# Antibody variants against a GntR-type helix-turn-helix protein

The starting design was an antibody Fv with no reliably predicted position on its target, an HTH gntR-type domain-containing protein from Actinomycetes. All structures, gains, losses and ties described here were computational estimates, not measurements.

Target sequence: MSWPSRADRIKHDAAVLVWRQVADDLTADIRSGELPPGSRLPSELDLAEIYGVARVTIRRAVAELRKDGLVVVVHGRGTFVRDR

Starting design: VH: EVQLVQSGAEVKKPGESLKISCKGSGYDFTDDAIGWVRQMPGKGLEWMGIIYPPDGDTRYSPSFQGQVTISADKSITTAYLQWSSLKASDTAMYYCARETSQDIWALDYWGQGTLVTVSS VL: DIVMTQTPLSSPVTLGQPASISCRSSQSLQMDEGENFVSWLQQRPGQPPRLLIYKASTRFSGVPDRFSGSGAGTDFTLKISRVEAEDVGVYYCMQDLWIPLTFGGGTKVEIK

Binder residues are marked VH or VL, and unmarked residues belong to the target. Numbering is sequential along each chain.

## Step 1: VH Thr30Leu and Asp57Asn

These swaps lay in CDR-H1 and CDR-H2, where the uncertain starting pose left the old contacts unknown. With both applied, predicted binding went up sharply, and the variant became the incumbent, the design to beat and build on.

VH Asn57 hydrogen-bonded to Ser43 and Asp46 and rested against Leu45, while VH Leu30 found no consistent partner. Removing a negative charge beside Asp46 plausibly helped, although neither swap was tried alone.

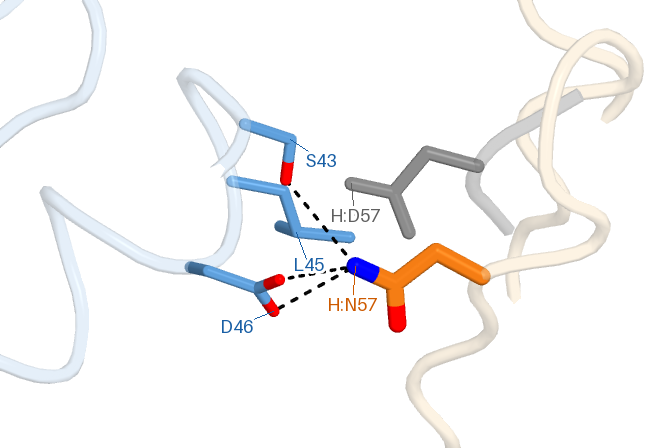
VH Asp57Asn, with the old side chain in gray, the new one in orange, and target Ser43, Leu45 and Asp46 in blue. In every panel, a dashed line is a polar contact in that particular model; the discussion ignores those that don't recur across predictions.

## Step 2: VH Asn57Ser and Trp105Phe, VL Trp98Met

VH Asn57 bridged Ser43 and Asp46, VH Trp105 in CDR-H3 covered Arg55, Val56 and Arg59, and VL Trp98 in CDR-L3 lay across Gly52, Val53 and Ala54. When the swaps were made, modelled recognition deteriorated, and the incumbent stayed.

VH Ser57 reached only Ser43 and VL Met98 only Ala54, whereas VH Phe105 kept the same partners. The smaller side chains probably gave up more than new contacts from VH Ile50 and VH Arg59 repaid.

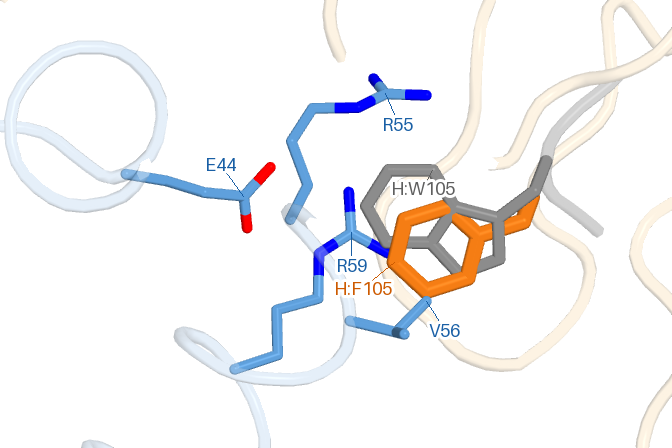
VH Trp105Phe with target Glu44, Arg55, Val56 and Arg59.

## Step 3: VH Tyr52Asn

VH Tyr52 in CDR-H2 leaned on Leu45 and hydrogen-bonded to Arg55. Carrying asparagine, the binder was predicted to attach far less firmly, and the swap was dropped.

No dependable pose remained. This incumbent may have needed an aromatic side chain long enough to span Leu45 and Arg55.

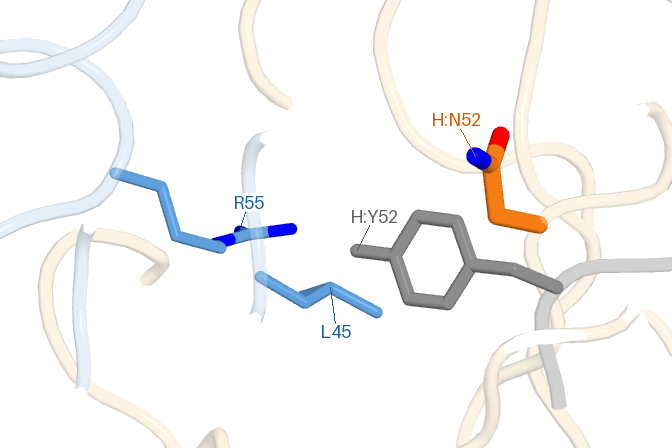
VH Tyr52Asn beside target Leu45 and Arg55.

## Step 4: VL Asp32Gly

VL Asp32 in CDR-L1 sat against Leu17. With glycine there, computed binding went down steeply, so aspartate stayed.

The binder could no longer be placed with confidence. Glycine has no side chain and frees the backbone, so it may have both removed the contact and loosened the loop.

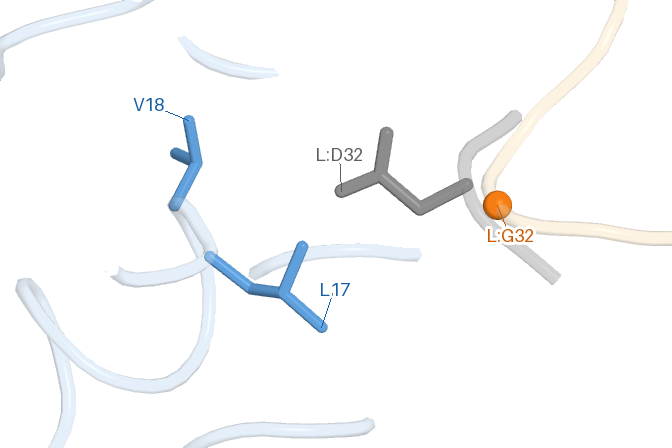
VL Asp32Gly, laid onto the earlier design's pose, near target Leu17 and Val18.

## Step 5: VH Pro54Leu, VL Asp32Glu and Trp98Met

VH Pro54 in CDR-H2 grazed Gly76, VL Asp32 met Leu17, and VL Trp98 covered Gly52 through Ala54. Once the swaps were made, predicted recognition improved, and all three entered the incumbent.

VH Leu54 settled against Gly76. VL Glu32 contacted Leu17 and Val18 and hydrogen-bonded to the backbone of Val18 and Trp19, probably through its extra reach. VL Met98 kept only Ala54, and VL Asp96 lost a backbone hydrogen bond to Arg55. The gain belonged to the set, which could have hidden a costly member.

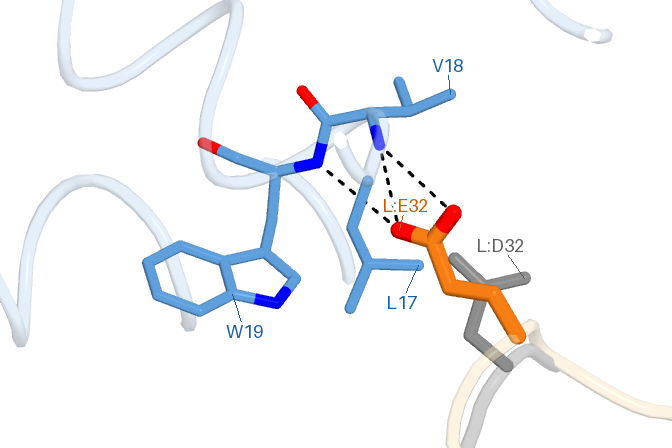
VL Asp32Glu with target Leu17, Val18 and Trp19.

## Step 6: VH Thr58Val, Gln102Asp and Trp105Tyr

VH Thr58 in CDR-H2 brushed Leu45. In CDR-H3, VH Gln102 brushed Arg59 and VH Trp105 lay over Arg55, Val56 and Arg59. Carrying these swaps, the binder was expected to attach much less firmly, and none was kept.

The pose became uncertain, leaving no contacts to explain the drop. Losing tryptophan's broad face was one possible cause, but the other swaps could not be excluded.

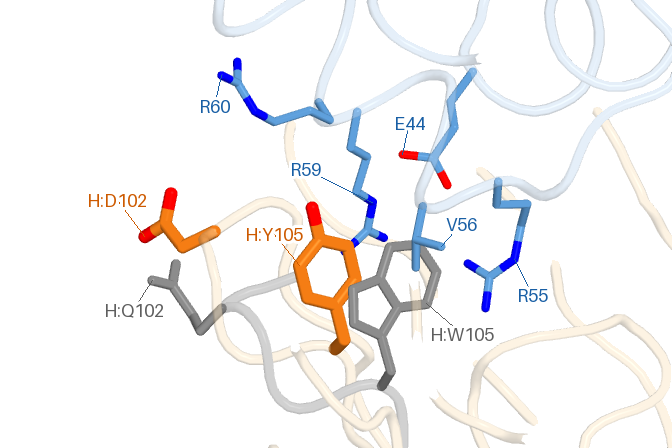
VH Trp105Tyr and Gln102Asp near target Glu44, Arg55, Val56, Arg59 and Arg60.

## Step 7: VH Asp28Thr and Glu99Asp, VL Met31Tyr

VH Asp28 in CDR-H1 hydrogen-bonded to His75, VH Glu99 in CDR-H3 formed a salt bridge with Arg55, and VL Met31 in CDR-L1 touched Val56. With the swaps applied, predicted binding stayed roughly flat, and the incumbent held.

VH Thr28 rested on His75, VH Asp99 paired with Arg55 and Arg59, and VL Tyr31 contacted Trp19, Val56 and Arg60 while hydrogen-bonding to Thr57. Contacts lost at VH Leu54, VH Ser101 and VH Trp105 may have offset the additions.

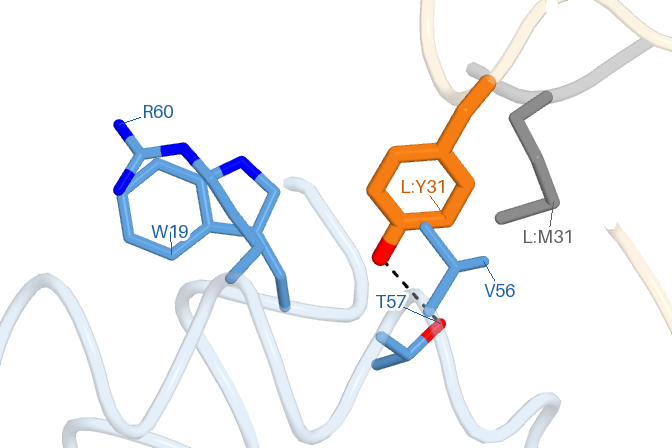
VL Met31Tyr among target Trp19, Val56, Thr57 and Arg60.

## Step 8: VH Ala33Tyr

VH Ala33 in CDR-H1 had no lasting contact with the target. When it became tyrosine, modelled recognition improved, giving a new incumbent.

VH Tyr33 packed against Leu45 and Arg55 and hydrogen-bonded to Glu44, while VH Tyr52 gave up its hold on the first two. VL Asp96 lost its salt bridge to Arg55, but VH Arg59 gained a hydrogen bond to the Leu45 backbone. Tyrosine probably suited this spot by pairing a space-filling ring with a hydroxyl for the nearby acid.

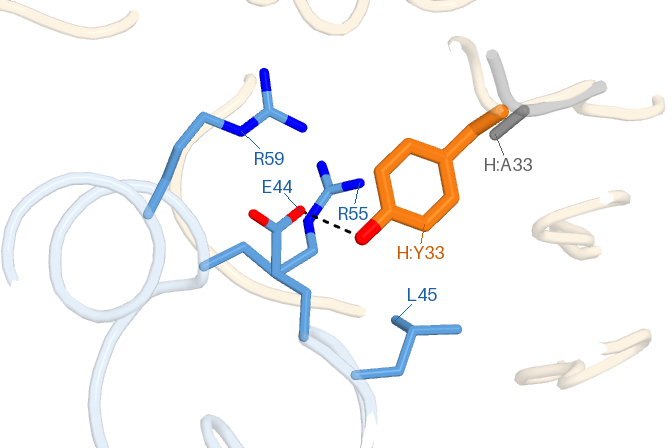
VH Ala33Tyr with target Glu44, Leu45, Arg55 and Arg59.

## Step 9: VH Asp28Tyr, Asn57Tyr and Glu99Asp

VH Asp28 hydrogen-bonded to His75, VH Asn57 did so to Ser43 and Asp46, and VH Glu99 paired with Arg55. Carrying the swaps, the binder was predicted to hold far less firmly, and the variant was set aside.

No trustworthy pose emerged. VH Asp99 had been tolerated in the step 7 combination, so suspicion fell on the bulky tyrosines, which replaced compact hydrogen-bonding residues.

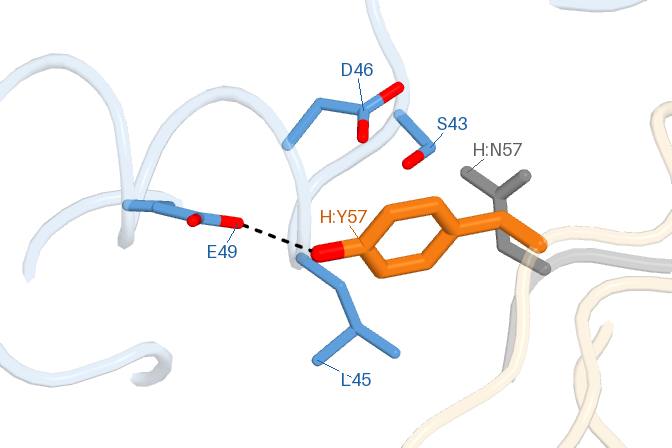
VH Asn57Tyr near target Ser43, Leu45, Asp46 and Glu49.

## Step 10: VH Leu30Asp

VH Leu30 only skimmed His75 and Gly76. With aspartate in its place, computed binding stayed about level, and leucine was retained.

VH Asp30 just reached His75. The position probably lay too near the rim for charge or hydrophobicity to matter much.

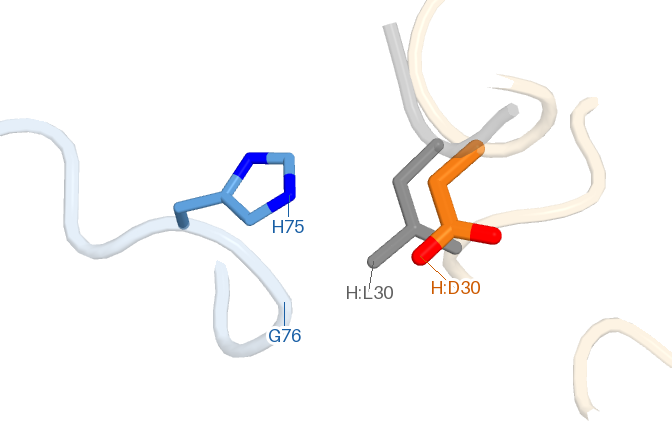
VH Leu30Asp beside target His75 and Gly76.

## Step 11: VH Tyr33Leu

VH Tyr33 engaged Glu44, Leu45 and Arg55. After the swap, predicted recognition deteriorated severely, so tyrosine stayed.

VH Leu33 retained only Leu45, and VH Asp55 came close to the like-charged Asp46. Hydrophobic bulk alone apparently could not replace the ring and its hydroxyl.

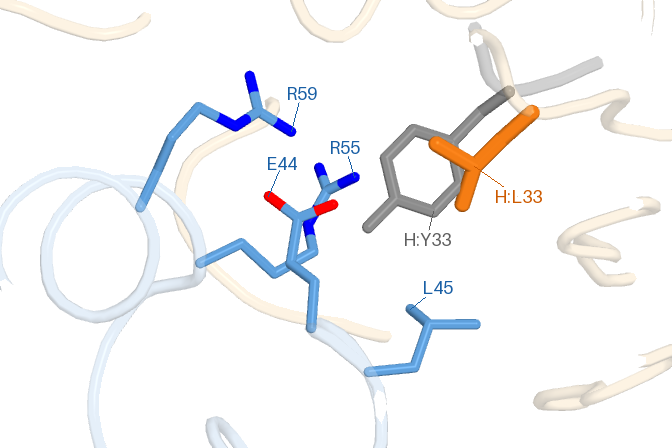
VH Tyr33Leu with target Glu44, Leu45, Arg55 and Arg59.

## Step 12: VL Met98Trp

VL Met98 by now touched Val53 and Ala54. Carrying the original tryptophan again, the binder was expected to attach more firmly, and it became the incumbent.

VL Trp98 touched the same residues, but VL Asp96 regained its salt bridge with Arg55. The rigid ring may have steadied CDR-L3, suggesting that step 5 had gained despite its methionine.

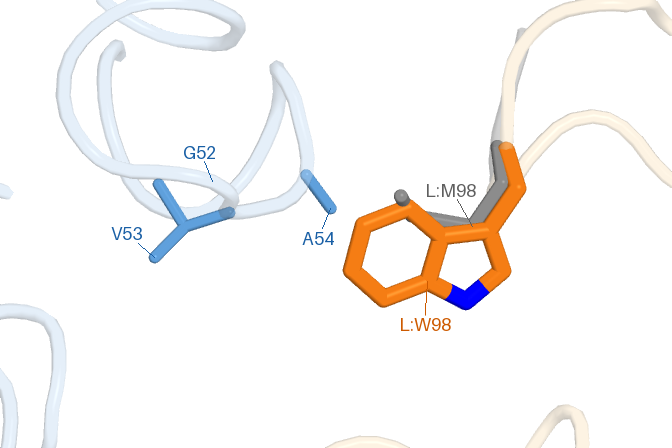
VL Met98Trp against target Gly52, Val53 and Ala54.

## Step 13: VH Asn57Tyr, VL Met31Val

VH Asn57 held Ser43, Leu45 and Asp46, while VL Met31 lightly met Val56 and Thr57. With both swaps applied, predicted binding fell sharply, and neither was kept.

The binder had no settled placement. As in step 9, VH Tyr57 may have crowded a site suited to a small amide, though it was never tried alone.

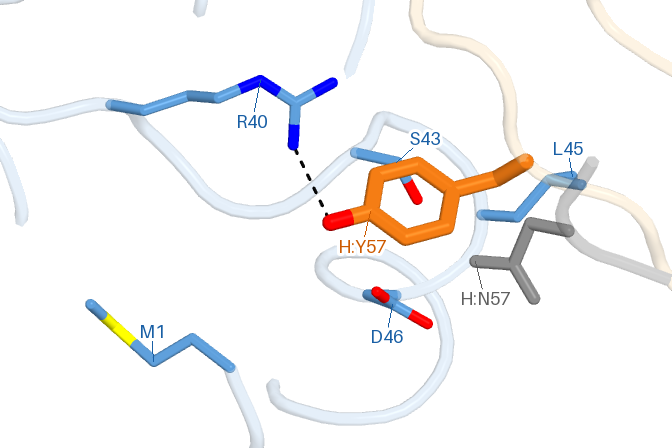
VH Asn57Tyr with target Met1, Arg40, Ser43, Leu45 and Asp46.

## Step 14: VL Glu32Ser

VL Glu32 lay along Leu17 and Val18 and bonded to the backbone of Val18 and Trp19. When it became serine, modelled recognition deteriorated, and glutamate stayed.

VL Ser32 scarcely reached Leu17, and neighbouring VL Glu33 lost that residue. Serine was probably too short to take over the backbone hydrogen bonds.

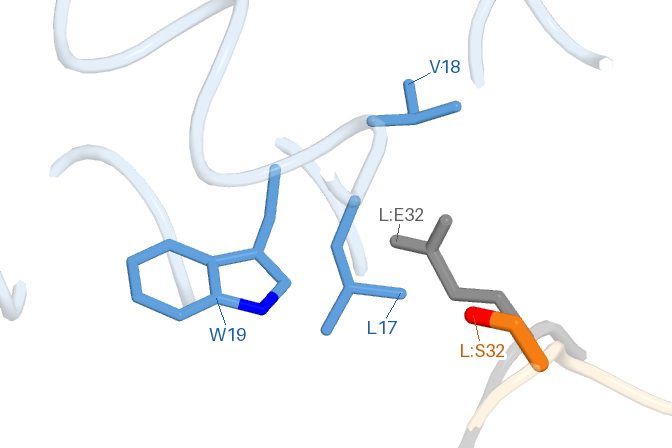
VL Glu32Ser near target Leu17, Val18 and Trp19.

## Step 15: VL Ile99Leu

VL Ile99 in CDR-L3 rested against Arg55. Carrying leucine, the binder was predicted to attach about as firmly, and the incumbent stood.

VL Leu99 made the same contact, suggesting that either isomer could cover the arginine's hydrocarbon stem.

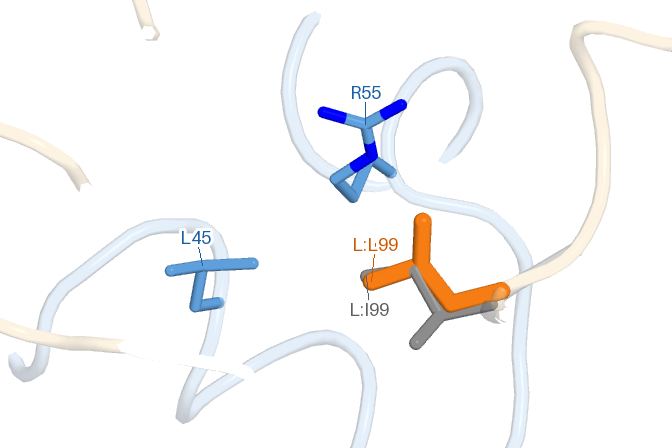
VL Ile99Leu with target Leu45 and Arg55.

## Step 16: VH Tyr52His

VH Tyr52 now made only glancing contact with Leu45. With histidine there, computed binding stayed essentially flat, and tyrosine remained.

VH His52 touched Leu45 just as lightly. The contrast with step 3 could mean that histidine preserved a useful ring, or that VH Tyr33 had taken over this position's job.

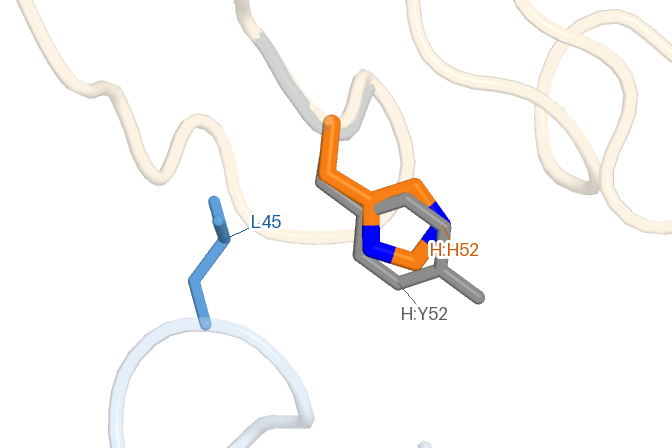
VH Tyr52His beside target Leu45.

## Step 17: VH Ser101Leu

VH Ser101 in CDR-H3 hydrogen-bonded through its backbone to Arg59. Once the swap was made, predicted recognition deteriorated, and serine was kept.

VH Leu101 pressed against Arg59 without that bond, and VL Glu33 lost its salt bridge to Arg60. The larger side chain may have shifted the loop, trading polar bonds for less useful packing.

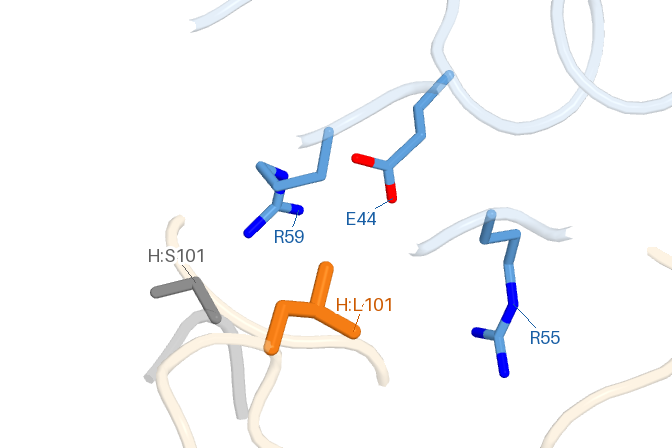
VH Ser101Leu near target Glu44, Arg55 and Arg59.

## Step 18: VL Glu33Leu

VL Glu33 in CDR-L1 touched Leu17 and paired with Arg60. Carrying leucine, the binder was expected to attach with similar firmness, leaving the incumbent in place.

VL Leu33 lay against Arg60, and VL Asp96 lost its bridge to Arg55. VL Glu35 took over the salt bridge to Arg60, which probably cushioned the change.

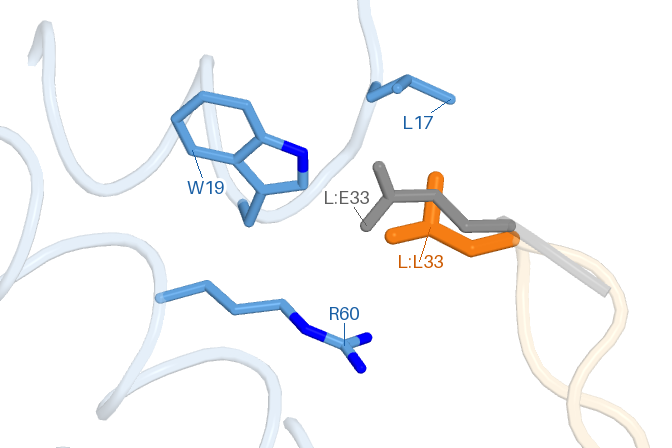
VL Glu33Leu with target Leu17, Trp19 and Arg60.

## The highest-ranked design

The step 12 variant ranked best, far above the start, and had a confidently predicted interface. It carried VH Thr30Leu, Ala33Tyr, Pro54Leu and Asp57Asn, together with VL Asp32Glu.

Final design: VH: EVQLVQSGAEVKKPGESLKISCKGSGYDFLDDYIGWVRQMPGKGLEWMGIIYPLDGNTRYSPSFQGQVTISADKSITTAYLQWSSLKASDTAMYYCARETSQDIWALDYWGQGTLVTVSS VL: DIVMTQTPLSSPVTLGQPASISCRSSQSLQMEEGENFVSWLQQRPGQPPRLLIYKASTRFSGVPDRFSGSGAGTDFTLKISRVEAEDVGVYYCMQDLWIPLTFGGGTKVEIK

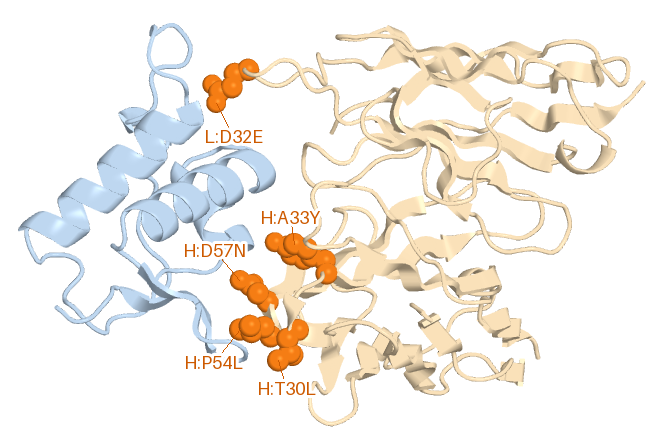
The whole final complex, with the target in pale blue, the binder in pale orange and side chains that differ from the start as orange spheres.

## What this target wants from a binder

Along Ser43 to Glu49, the predictions favored side chains that both packed and hydrogen-bonded: tyrosine at VH 33 and a compact, neutral asparagine at VH 57, with VH Arg59 pairing with Asp46 and Glu49. The basic helix bearing Arg55 was met by acids at VH 99 and VL 96, a broad ring at VH 105 and a small serine at VH 101. Further out, the models favored tryptophan at VL 98 over Val53 and Ala54, and glutamate at VL 32 for the backbone of Val18 and Trp19. VH Asp28 and VH Leu54 covered His75 to Arg77.

Swaps at VH 30, VL 33 and VL 99 made little predicted difference, as did histidine at VH 52 once VH Tyr33 was present. The predictions argued against alanine or leucine at VH 33, glycine or serine at VL 32, methionine at VL 98, leucine at VH 101 and, at least without VH Tyr33, asparagine at VH 52. Tyrosine at VH 57 also looked unfavorable, though that evidence came only from combined swaps.